# Mutations in a minibinder directed at a cyclophilin-like domain

A loop tryptophan, with a proline beside it and tyrosines nearby, was the most distinctive residue of the site. The target was a cyclophilin-like domain-containing protein from Bacteroidota, and the binder was a helical design of 71 residues. All structures and outcomes here came from predictions of the interface, not from measurements.

Target sequence: MKLLILSMLWMTFGNSETMMKNISSMEQTVLIKGKIKVGEENFPVVYYDNPTSRSLVAQMPFTVTLEDYAGIEKIFYPPQSLNKDDAPEGAEPQIGDLMYYAPWGDVAIFYKNFRFASGLIPLGKVEHLEILMSAVKANAFRATFETE

Starting binder: DLLADFIRATDPEGRDLVLDFLERRGDEELYERASAAYEAFEAAGDNATQEIRKELRNVVGEAIEEYLEEQ

Predicted starting complex, target first:
């Protein structure tokens, strides 16, 4: 009886596991457009549709002082604390983002990227942040937030 | 990155980093102010007023500025 030596069959499995990343990662529904008024200049902002951003928009118009924090953001305190319902665990800021930091109760406008931080809640985005930053060089300044 | 840890300094680990830094720097006035702000914040928990939260962020912000000056 002769031994057949030919059946080292390396079956490559056609791995048809399609890793579908159902990360609806960037689709934030725009609630409204608004503006930040500094002196006579207006700077457009888009706001997302979530309970936190809705609670900020509901307070408009308001005037606050924006101050630099940590060389990465301008911050203000909204007149009233924002709604945290349905908030994500956190977020990773990009340049132009507006976010609420629930532990401190402030709103930040980021002018540098920052790593993921728990407690950050996306609110919206300043369009053309570079124009705002060029127009306002003071470390602290008054700004009015209003709907368009 | 220590800067990033200071920015998120609302838990006991972040508190200890801030207070340890201020103690080593020898800024006794800011240390005492930060310690009191953390005590008020932690005692209030979810009931912390905006005033309590703002004071804590202010003292942490001042600690960050001192840290950045040393860099």
């Amino acid at each position: 009886m002769k031994l057949l030596i030919l059946s080292m069959l390396w079956m490559t499995f056609g791995n048809s596991e399609t890793m579908m990343k159902n990360i609806s990662s960037m689709e934030q529904t725009v609630l409204i457009k608004g503006k930040i008024k500094v002196g006579e200049e207006n700077f457009p902002v888009v706001y997302y549709d979530n309970p936190t951003s809705r609670s900020l928009v509901a307070q408009m118009p308001f005037t606050v002082t924006l101050e630099d924090y940590a060389g990465i953001e301008k911050i203000f305190y909204p007149p009233q604390s924002l709604n945290k319902d349905d908030a994500p665990e956190g977020a990773e800021p990009q340049i132009g983002d507006l976010m609420y930091y629930a532990p401190w109760g402030d709103v930040a406008i980021f002018y540098k990227n920052f790593r993921f931080a728990s407690g950050l809640i996306p609110l919206g985005k300043v369009e053309h942040l570079e124009i705002l930053m060029s127009a306002v060089k003071a470390n602290a300044f008054r700004a009015t937030f209003e709907t368009e | 990155d220590l800067l990033a840890d200071f920015i998120r300094a609302t838990d006991p680990e972040g508190r200890d980093l801030v207070l340890d830094f201020l103690e080593r720097r020898g800024d006794e006035e800011l240390y005492e102010r930060a310690s009191a702000a953390y005590e008020a914040f932690e005692a209030a928990g979810d009931n912390a007023t905006q005033e309590i939260r703002k004071e804590l962020r202010n003292v942490v912000g001042e600690a960050i500025e001192e840290y950045l000056e040393e860099q």

Initially, binder Thr10, Arg53, Leu56, Arg57 and Val60 surrounded that tryptophan, Trp104, while binder helix 1 lay against target Ala70, Phe114 and Arg115. Each step mutated the template, the best binder so far, and was compared with it.

## Step 1

When arginine 8 to isoleucine, alanine 9 to isoleucine and threonine 10 to phenylalanine were introduced, the binder was predicted to bind worse. Within this binder loop, Thr10 had rested on target Pro103 and Trp104, while the other two residues only grazed the site. The variant could not be placed reliably, so crowding by phenylalanine remained a conjecture.

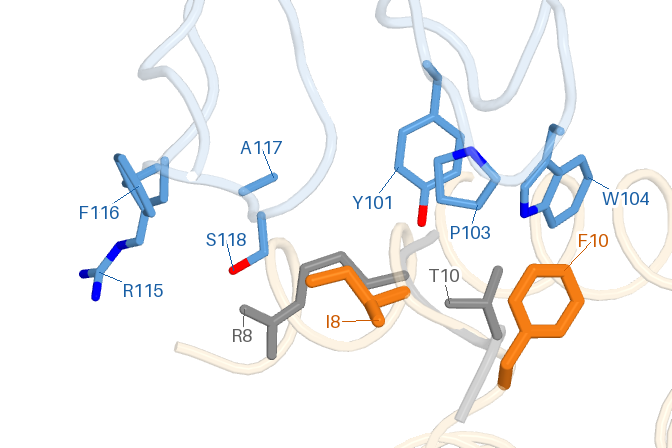
Arginine 8 to isoleucine and threonine 10 to phenylalanine, with old side chains gray, new ones orange and target residues, including Tyr101, Pro103 and Trp104, blue. Only one of the repeated predictions is pictured each time, with dashes for its possible hydrogen bonds; a bond that most other predictions lack is treated as absent in the text.

## Step 2

After the binder underwent alanine 9 to glutamate and arginine 53 to lysine, its complex was expected to form less readily. Binder Arg53, in helix 4, had hydrogen-bonded to the backbone of target Ala102 and Pro103, whereas Ala9 was peripheral. No dependable model emerged to show which mutation mattered.

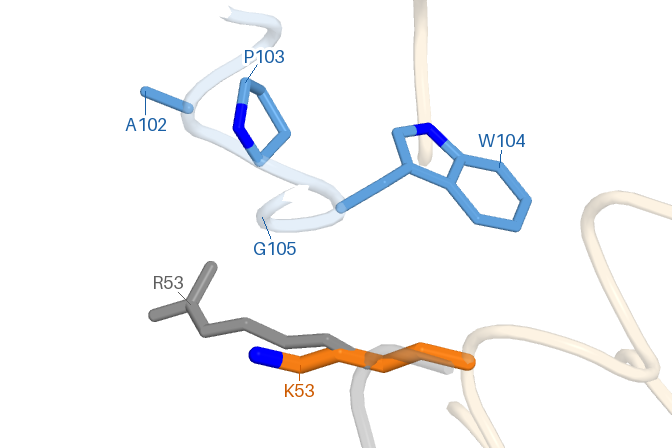
Arginine 53 to lysine, beside target Ala102, Pro103 and Trp104.

## Step 3

The binder bearing alanine 4 to glutamine and glutamine 50 to alanine was predicted to adhere less well than the template. Binder Ala4 had sat against target Phe114 and Arg115, while Gln50 only skirted target Tyr77. Glutamine may have been too long for position 4, but the variant's placement was uncertain.

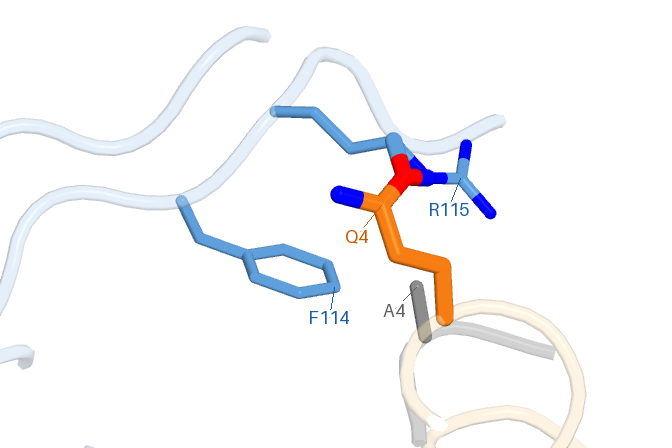
Alanine 4 to glutamine, beside target Phe114 and Arg115.

## Step 4

With isoleucine 7 to valine, arginine 8 to histidine and phenylalanine 41 to tyrosine in place, predicted binding rose sharply, and this variant became the template.

Binder Ile7 had contacted target Ala70 and Phe114; the smaller valine met target Tyr69, Ile72 and Phe114 and formed a backbone hydrogen bond to Tyr69. Where arginine had made scant contact, binder His8 nestled against target Tyr101, Phe114 and Ala117, with a backbone hydrogen bond to Tyr101. In helix 3, binder Phe41 had only brushed target Pro103, but tyrosine packed there and bonded to its backbone, presumably through the added hydroxyl. Binder Arg53 also gained a hydrogen bond to target Ser81. No single mutation could be credited.

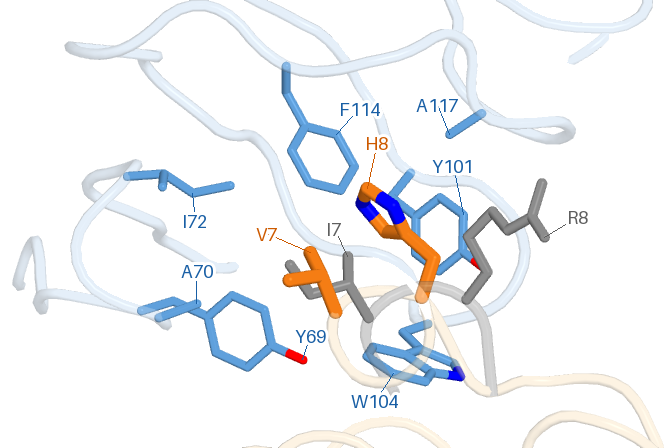
Isoleucine 7 to valine and arginine 8 to histidine, among target Tyr69, Tyr101 and Phe114.

## Step 5

When threonine 10 to serine and arginine 53 to lysine were introduced, the binder was predicted to bind better, and both were retained. Binder Ser10 kept threonine's hydrogen bond to target Tyr101 and lost the one to Trp104, but now lay against Tyr101 as well as Pro103 and Trp104. Binder Lys53 gave up target Ser81 and Pro103 while staying on Trp104, which binder Tyr41 now also reached. Removing threonine's methyl may have let the loop settle closer. Lysine 53, also present in step 2, was evidently acceptable in this setting.

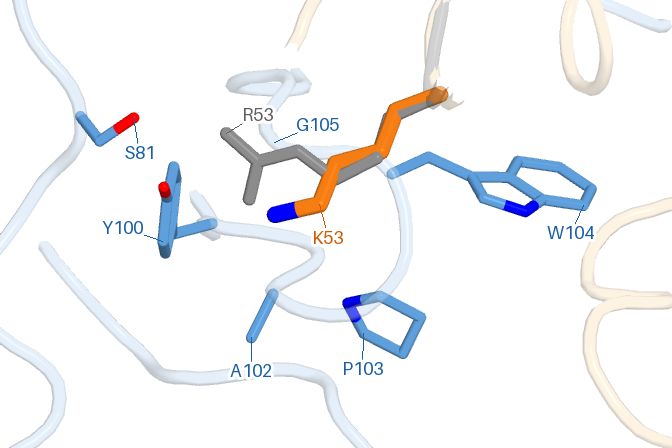
Arginine 53 to lysine, near target Ser81, Pro103 and Trp104.

## Step 6

After the binder underwent serine 10 to leucine, its complex was expected to form far less readily. No trustworthy arrangement was obtained. Leucine lacked a hydroxyl to bond with target Tyr101 and probably overfilled the space beside Pro103 and Trp104, consistent with the phenylalanine variant of step 1.

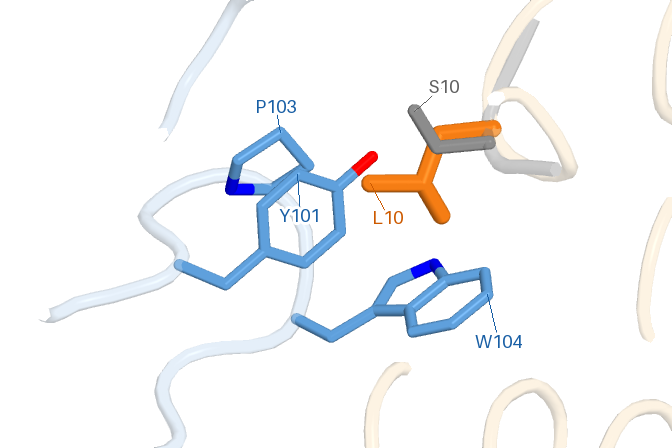
Serine 10 to leucine, overlaid on the template's pose beside target Tyr101, Pro103 and Trp104.

## Step 7

The binder bearing alanine 9 to arginine and tyrosine 41 to tryptophan was predicted to adhere far less well than the template. Binder position 9 remained marginal, while Trp41 lost tyrosine's hydrogen bond to target Pro103 and its close fit against Pro103 and Trp104. Binder His8 traded target Phe114 for Glu73 and Phe110, and binder Ser10 stopped packing against target Tyr101. The larger ring apparently could not reproduce tyrosine's geometry.

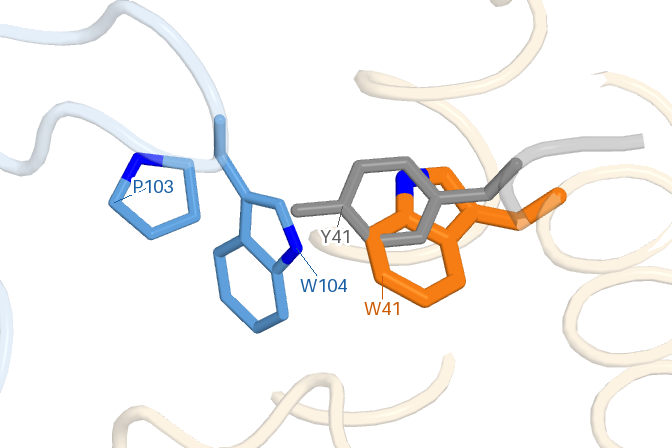
Tyrosine 41 to tryptophan, beside target Pro103 and Trp104.

## Step 8

With leucine 3 to tyrosine in place, predicted binding rose, and the mutation joined the template. Leucine had made no lasting contact from helix 1. Tyrosine lay against target Ala70 and hydrogen-bonded to its backbone, while binder Val7 shifted its packing from target Tyr69 and Ile72 to Ala70. The longer reach and polar tip likely extended the interface.

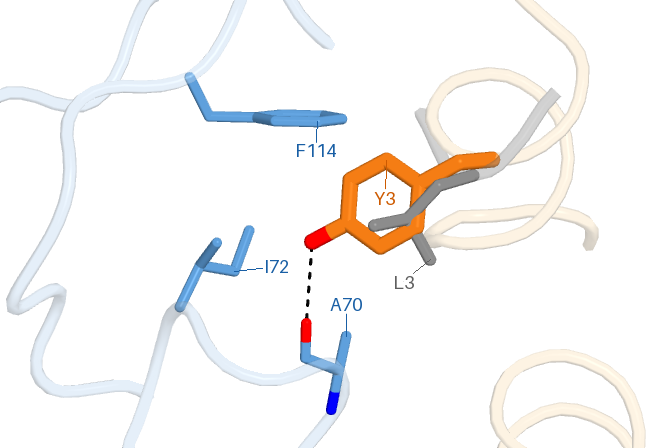
Leucine 3 to tyrosine, near target Ala70, Ile72 and Phe114.

## Step 9

When tyrosine 41 to lysine and valine 60 to isoleucine were introduced, the binder was predicted to bind much worse. Binder Ile60 met target Trp104 as valine had. Binder Lys41, however, scarcely reached target Pro103, forfeiting the hydrogen bond and ring packing, which made it the likelier cause.

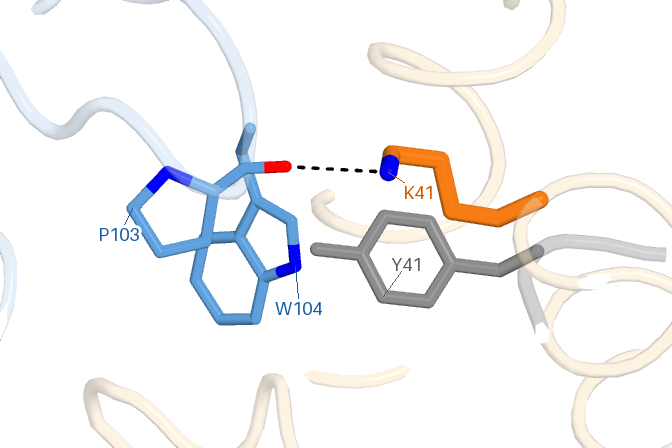
Tyrosine 41 to lysine, beside target Pro103 and Trp104.

## Step 10

After the binder underwent histidine 8 to glycine and tyrosine 41 to phenylalanine, its complex was expected to form far less readily. The mutations removed the ring lying against target Tyr101, Phe114 and Ala117 and the hydroxyl facing target Pro103. Glycine may also have loosened the loop, but without a reliable structure these effects could not be separated.

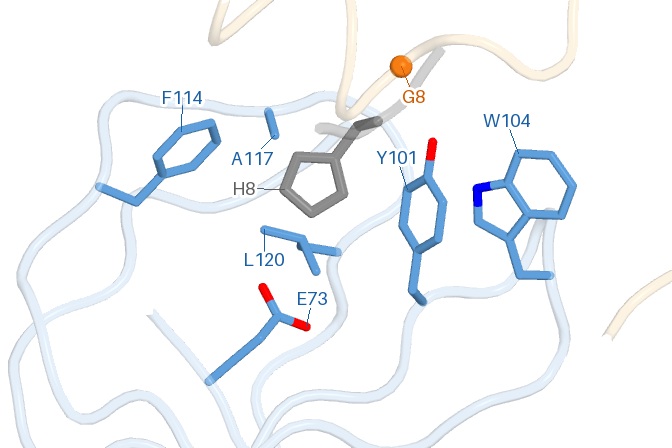
Histidine 8 to glycine, among target Tyr101, Phe114 and Ala117.

## Step 11

The binder bearing histidine 8 to arginine, arginine 57 to alanine and glycine 61 to alanine was predicted to adhere much less well than the template. From helix 4, binder Arg57 had formed a salt bridge with target Glu67, hydrogen-bonded to Tyr77 and stretched along Tyr69, Ile75 and Trp104. Alanine reached only Trp104. Binder Arg8 gained a salt bridge with target Glu73 while leaving Ala117, and binder Ala61 met target Tyr69, but these additions apparently could not compensate.

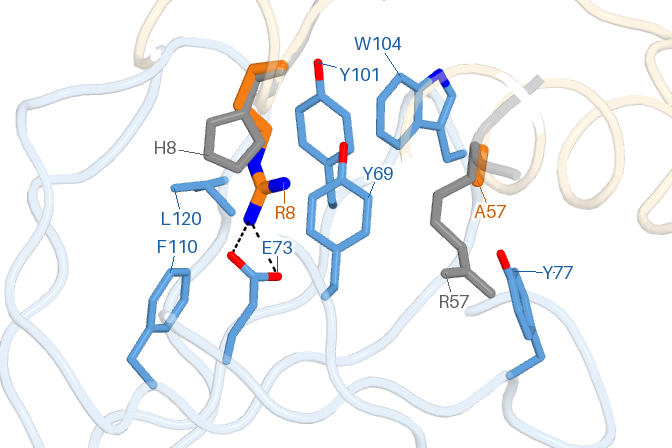
Histidine 8 to arginine and arginine 57 to alanine, among target Tyr69, Glu73, Tyr77 and Trp104.

## Step 12

With serine 10 to lysine and glycine 61 to glutamate in place, predicted binding fell. Binder Lys10 stayed on target Pro103 and hydrogen-bonded to Ser118, but left Tyr101 and Trp104, seemingly too long for serine's niche. Binder Glu61 settled against target Tyr69, while binder Ile64 lost its hold on target Tyr69 and Ala70.

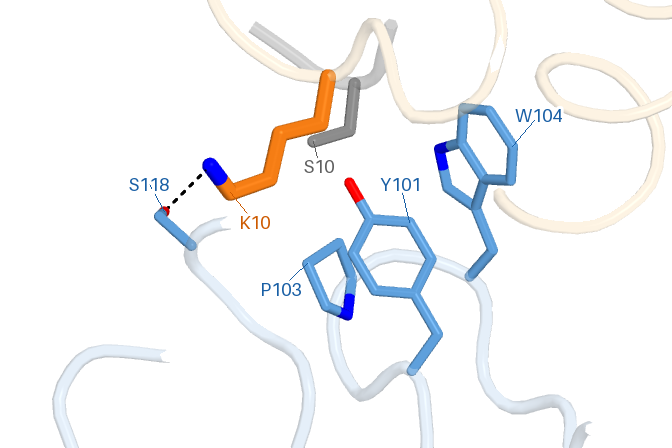
Serine 10 to lysine, near target Tyr101, Pro103, Trp104 and Ser118.

## Step 13

When histidine 8 to arginine, glutamine 50 to leucine and arginine 57 to tyrosine were introduced, the binder was predicted to bind much worse. The new contacts were unresolved. Binder Gln50 had leaned on target Tyr77, and an uncharged tyrosine at position 57 could not replace the salt bridge to target Glu67, which plausibly contributed.

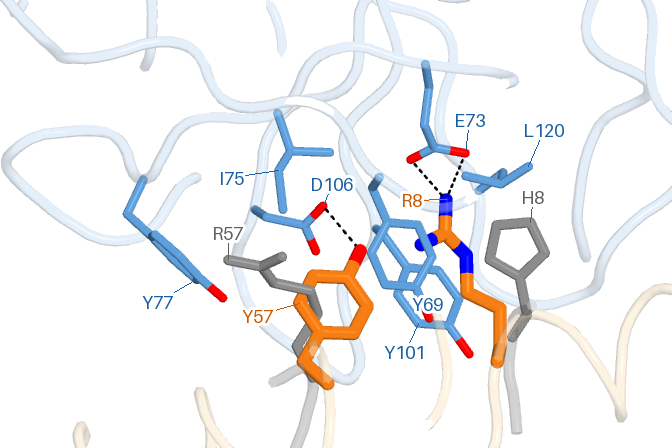
Arginine 57 to tyrosine and histidine 8 to arginine, among target Tyr69, Glu73, Tyr77 and Tyr101.

## Step 14

After the binder underwent lysine 53 to tryptophan and valine 60 to phenylalanine, its complex was expected to form far less readily. Both original side chains had bordered target Trp104, with lysine by now also touching Pro103. Bulky rings may have crowded this region, although no convincing model was available to confirm it.

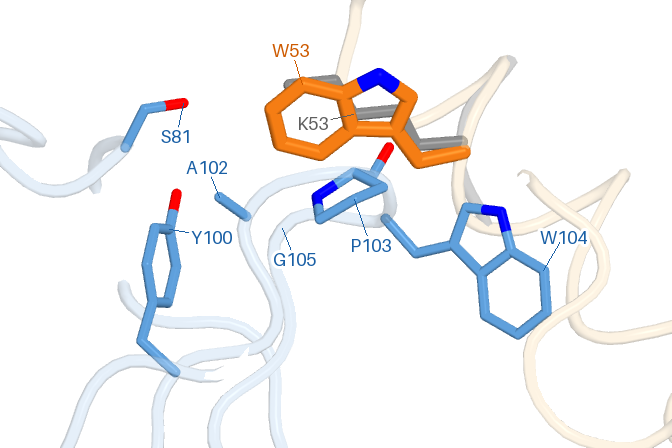
Lysine 53 to tryptophan, overlaid on the template's pose near target Ser81, Pro103 and Trp104.

## Step 15

The binder bearing tyrosine 3 to tryptophan, aspartate 5 to glutamine and glutamine 50 to histidine was predicted to adhere far less well than the template. Its orientation was uncertain, as was the fate of the contact between position 50 and target Tyr77. Losing the hydroxyl facing target Ala70 and the charge paired with target Arg115 may have unseated helix 1.

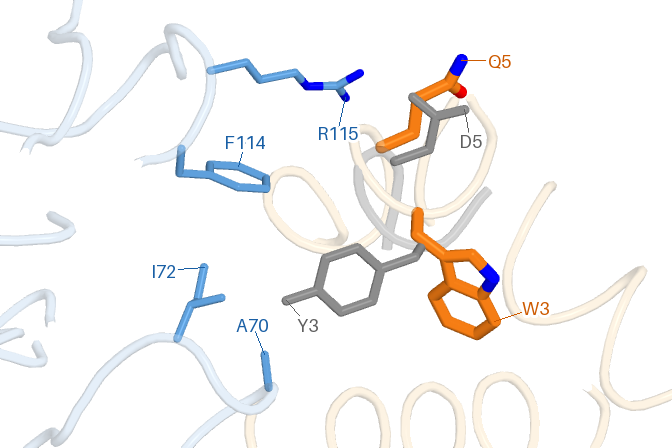
Tyrosine 3 to tryptophan and aspartate 5 to glutamine, overlaid on the template's pose near target Ala70 and Arg115.

## Step 16

With phenylalanine 6 to tryptophan in place, predicted binding fell sharply. Neither ring made appreciable target contact, yet binder Tyr3 lost its packing against target Ala70, as did binder Ile64 against target Tyr69. The larger ring may have displaced helix 1, but the contacts did not fully explain so large a decline.

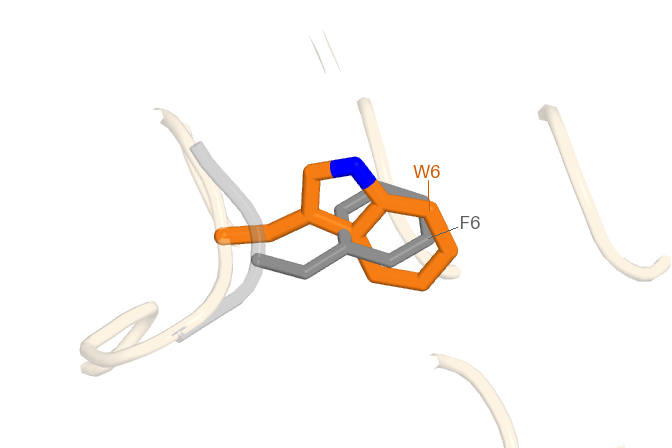
Phenylalanine 6 to tryptophan, with no target residue near enough to be drawn.

## Final design and interface preferences

The best design combined the mutations of steps 4, 5 and 8. Its interface was modelled with confidence, and it was predicted to bind far better than the starting binder.

Final binder: DLYADFVHASDPEGRDLVLDFLERRGDEELYERASAAYEAYEAAGDNATQEIKKELRNVVGEAIEEYLEEQ

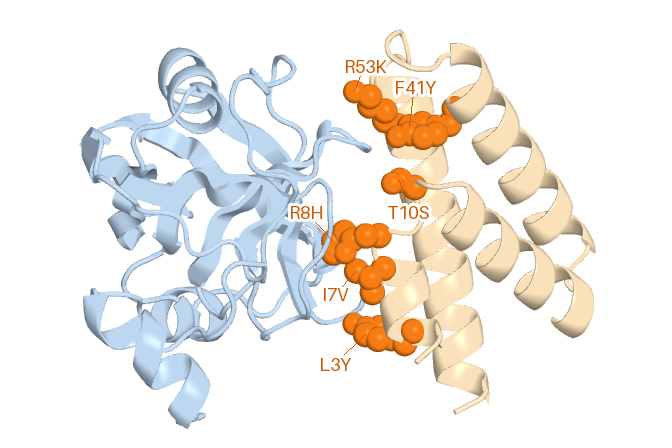
The final complex, with the target pale blue, the binder pale orange and side chains differing from the start as orange spheres.

The predictions favored enclosing target Trp104 with the aliphatic portions of binder Lys53, Leu56, Arg57 and Val60, with Arg57 also supplying a positive charge for target Glu67. In the binder loop, they favored a histidine ring at position 8 and a small hydroxyl side chain at position 10, both against target Tyr101. Binder tyrosines at positions 3 and 41 combined packing with hydrogen bonds to the target backbone. Compact binder Ala4 and Val7 covered target Phe114, and acidic binder Asp5 paired with target Arg115.

The predictions most directly disfavored leucine at binder position 10 and tryptophan at position 6. Evidence from combined mutations also argued against replacing binder His8, Tyr41 or Arg57, and against large aromatic rings at positions 53 and 60.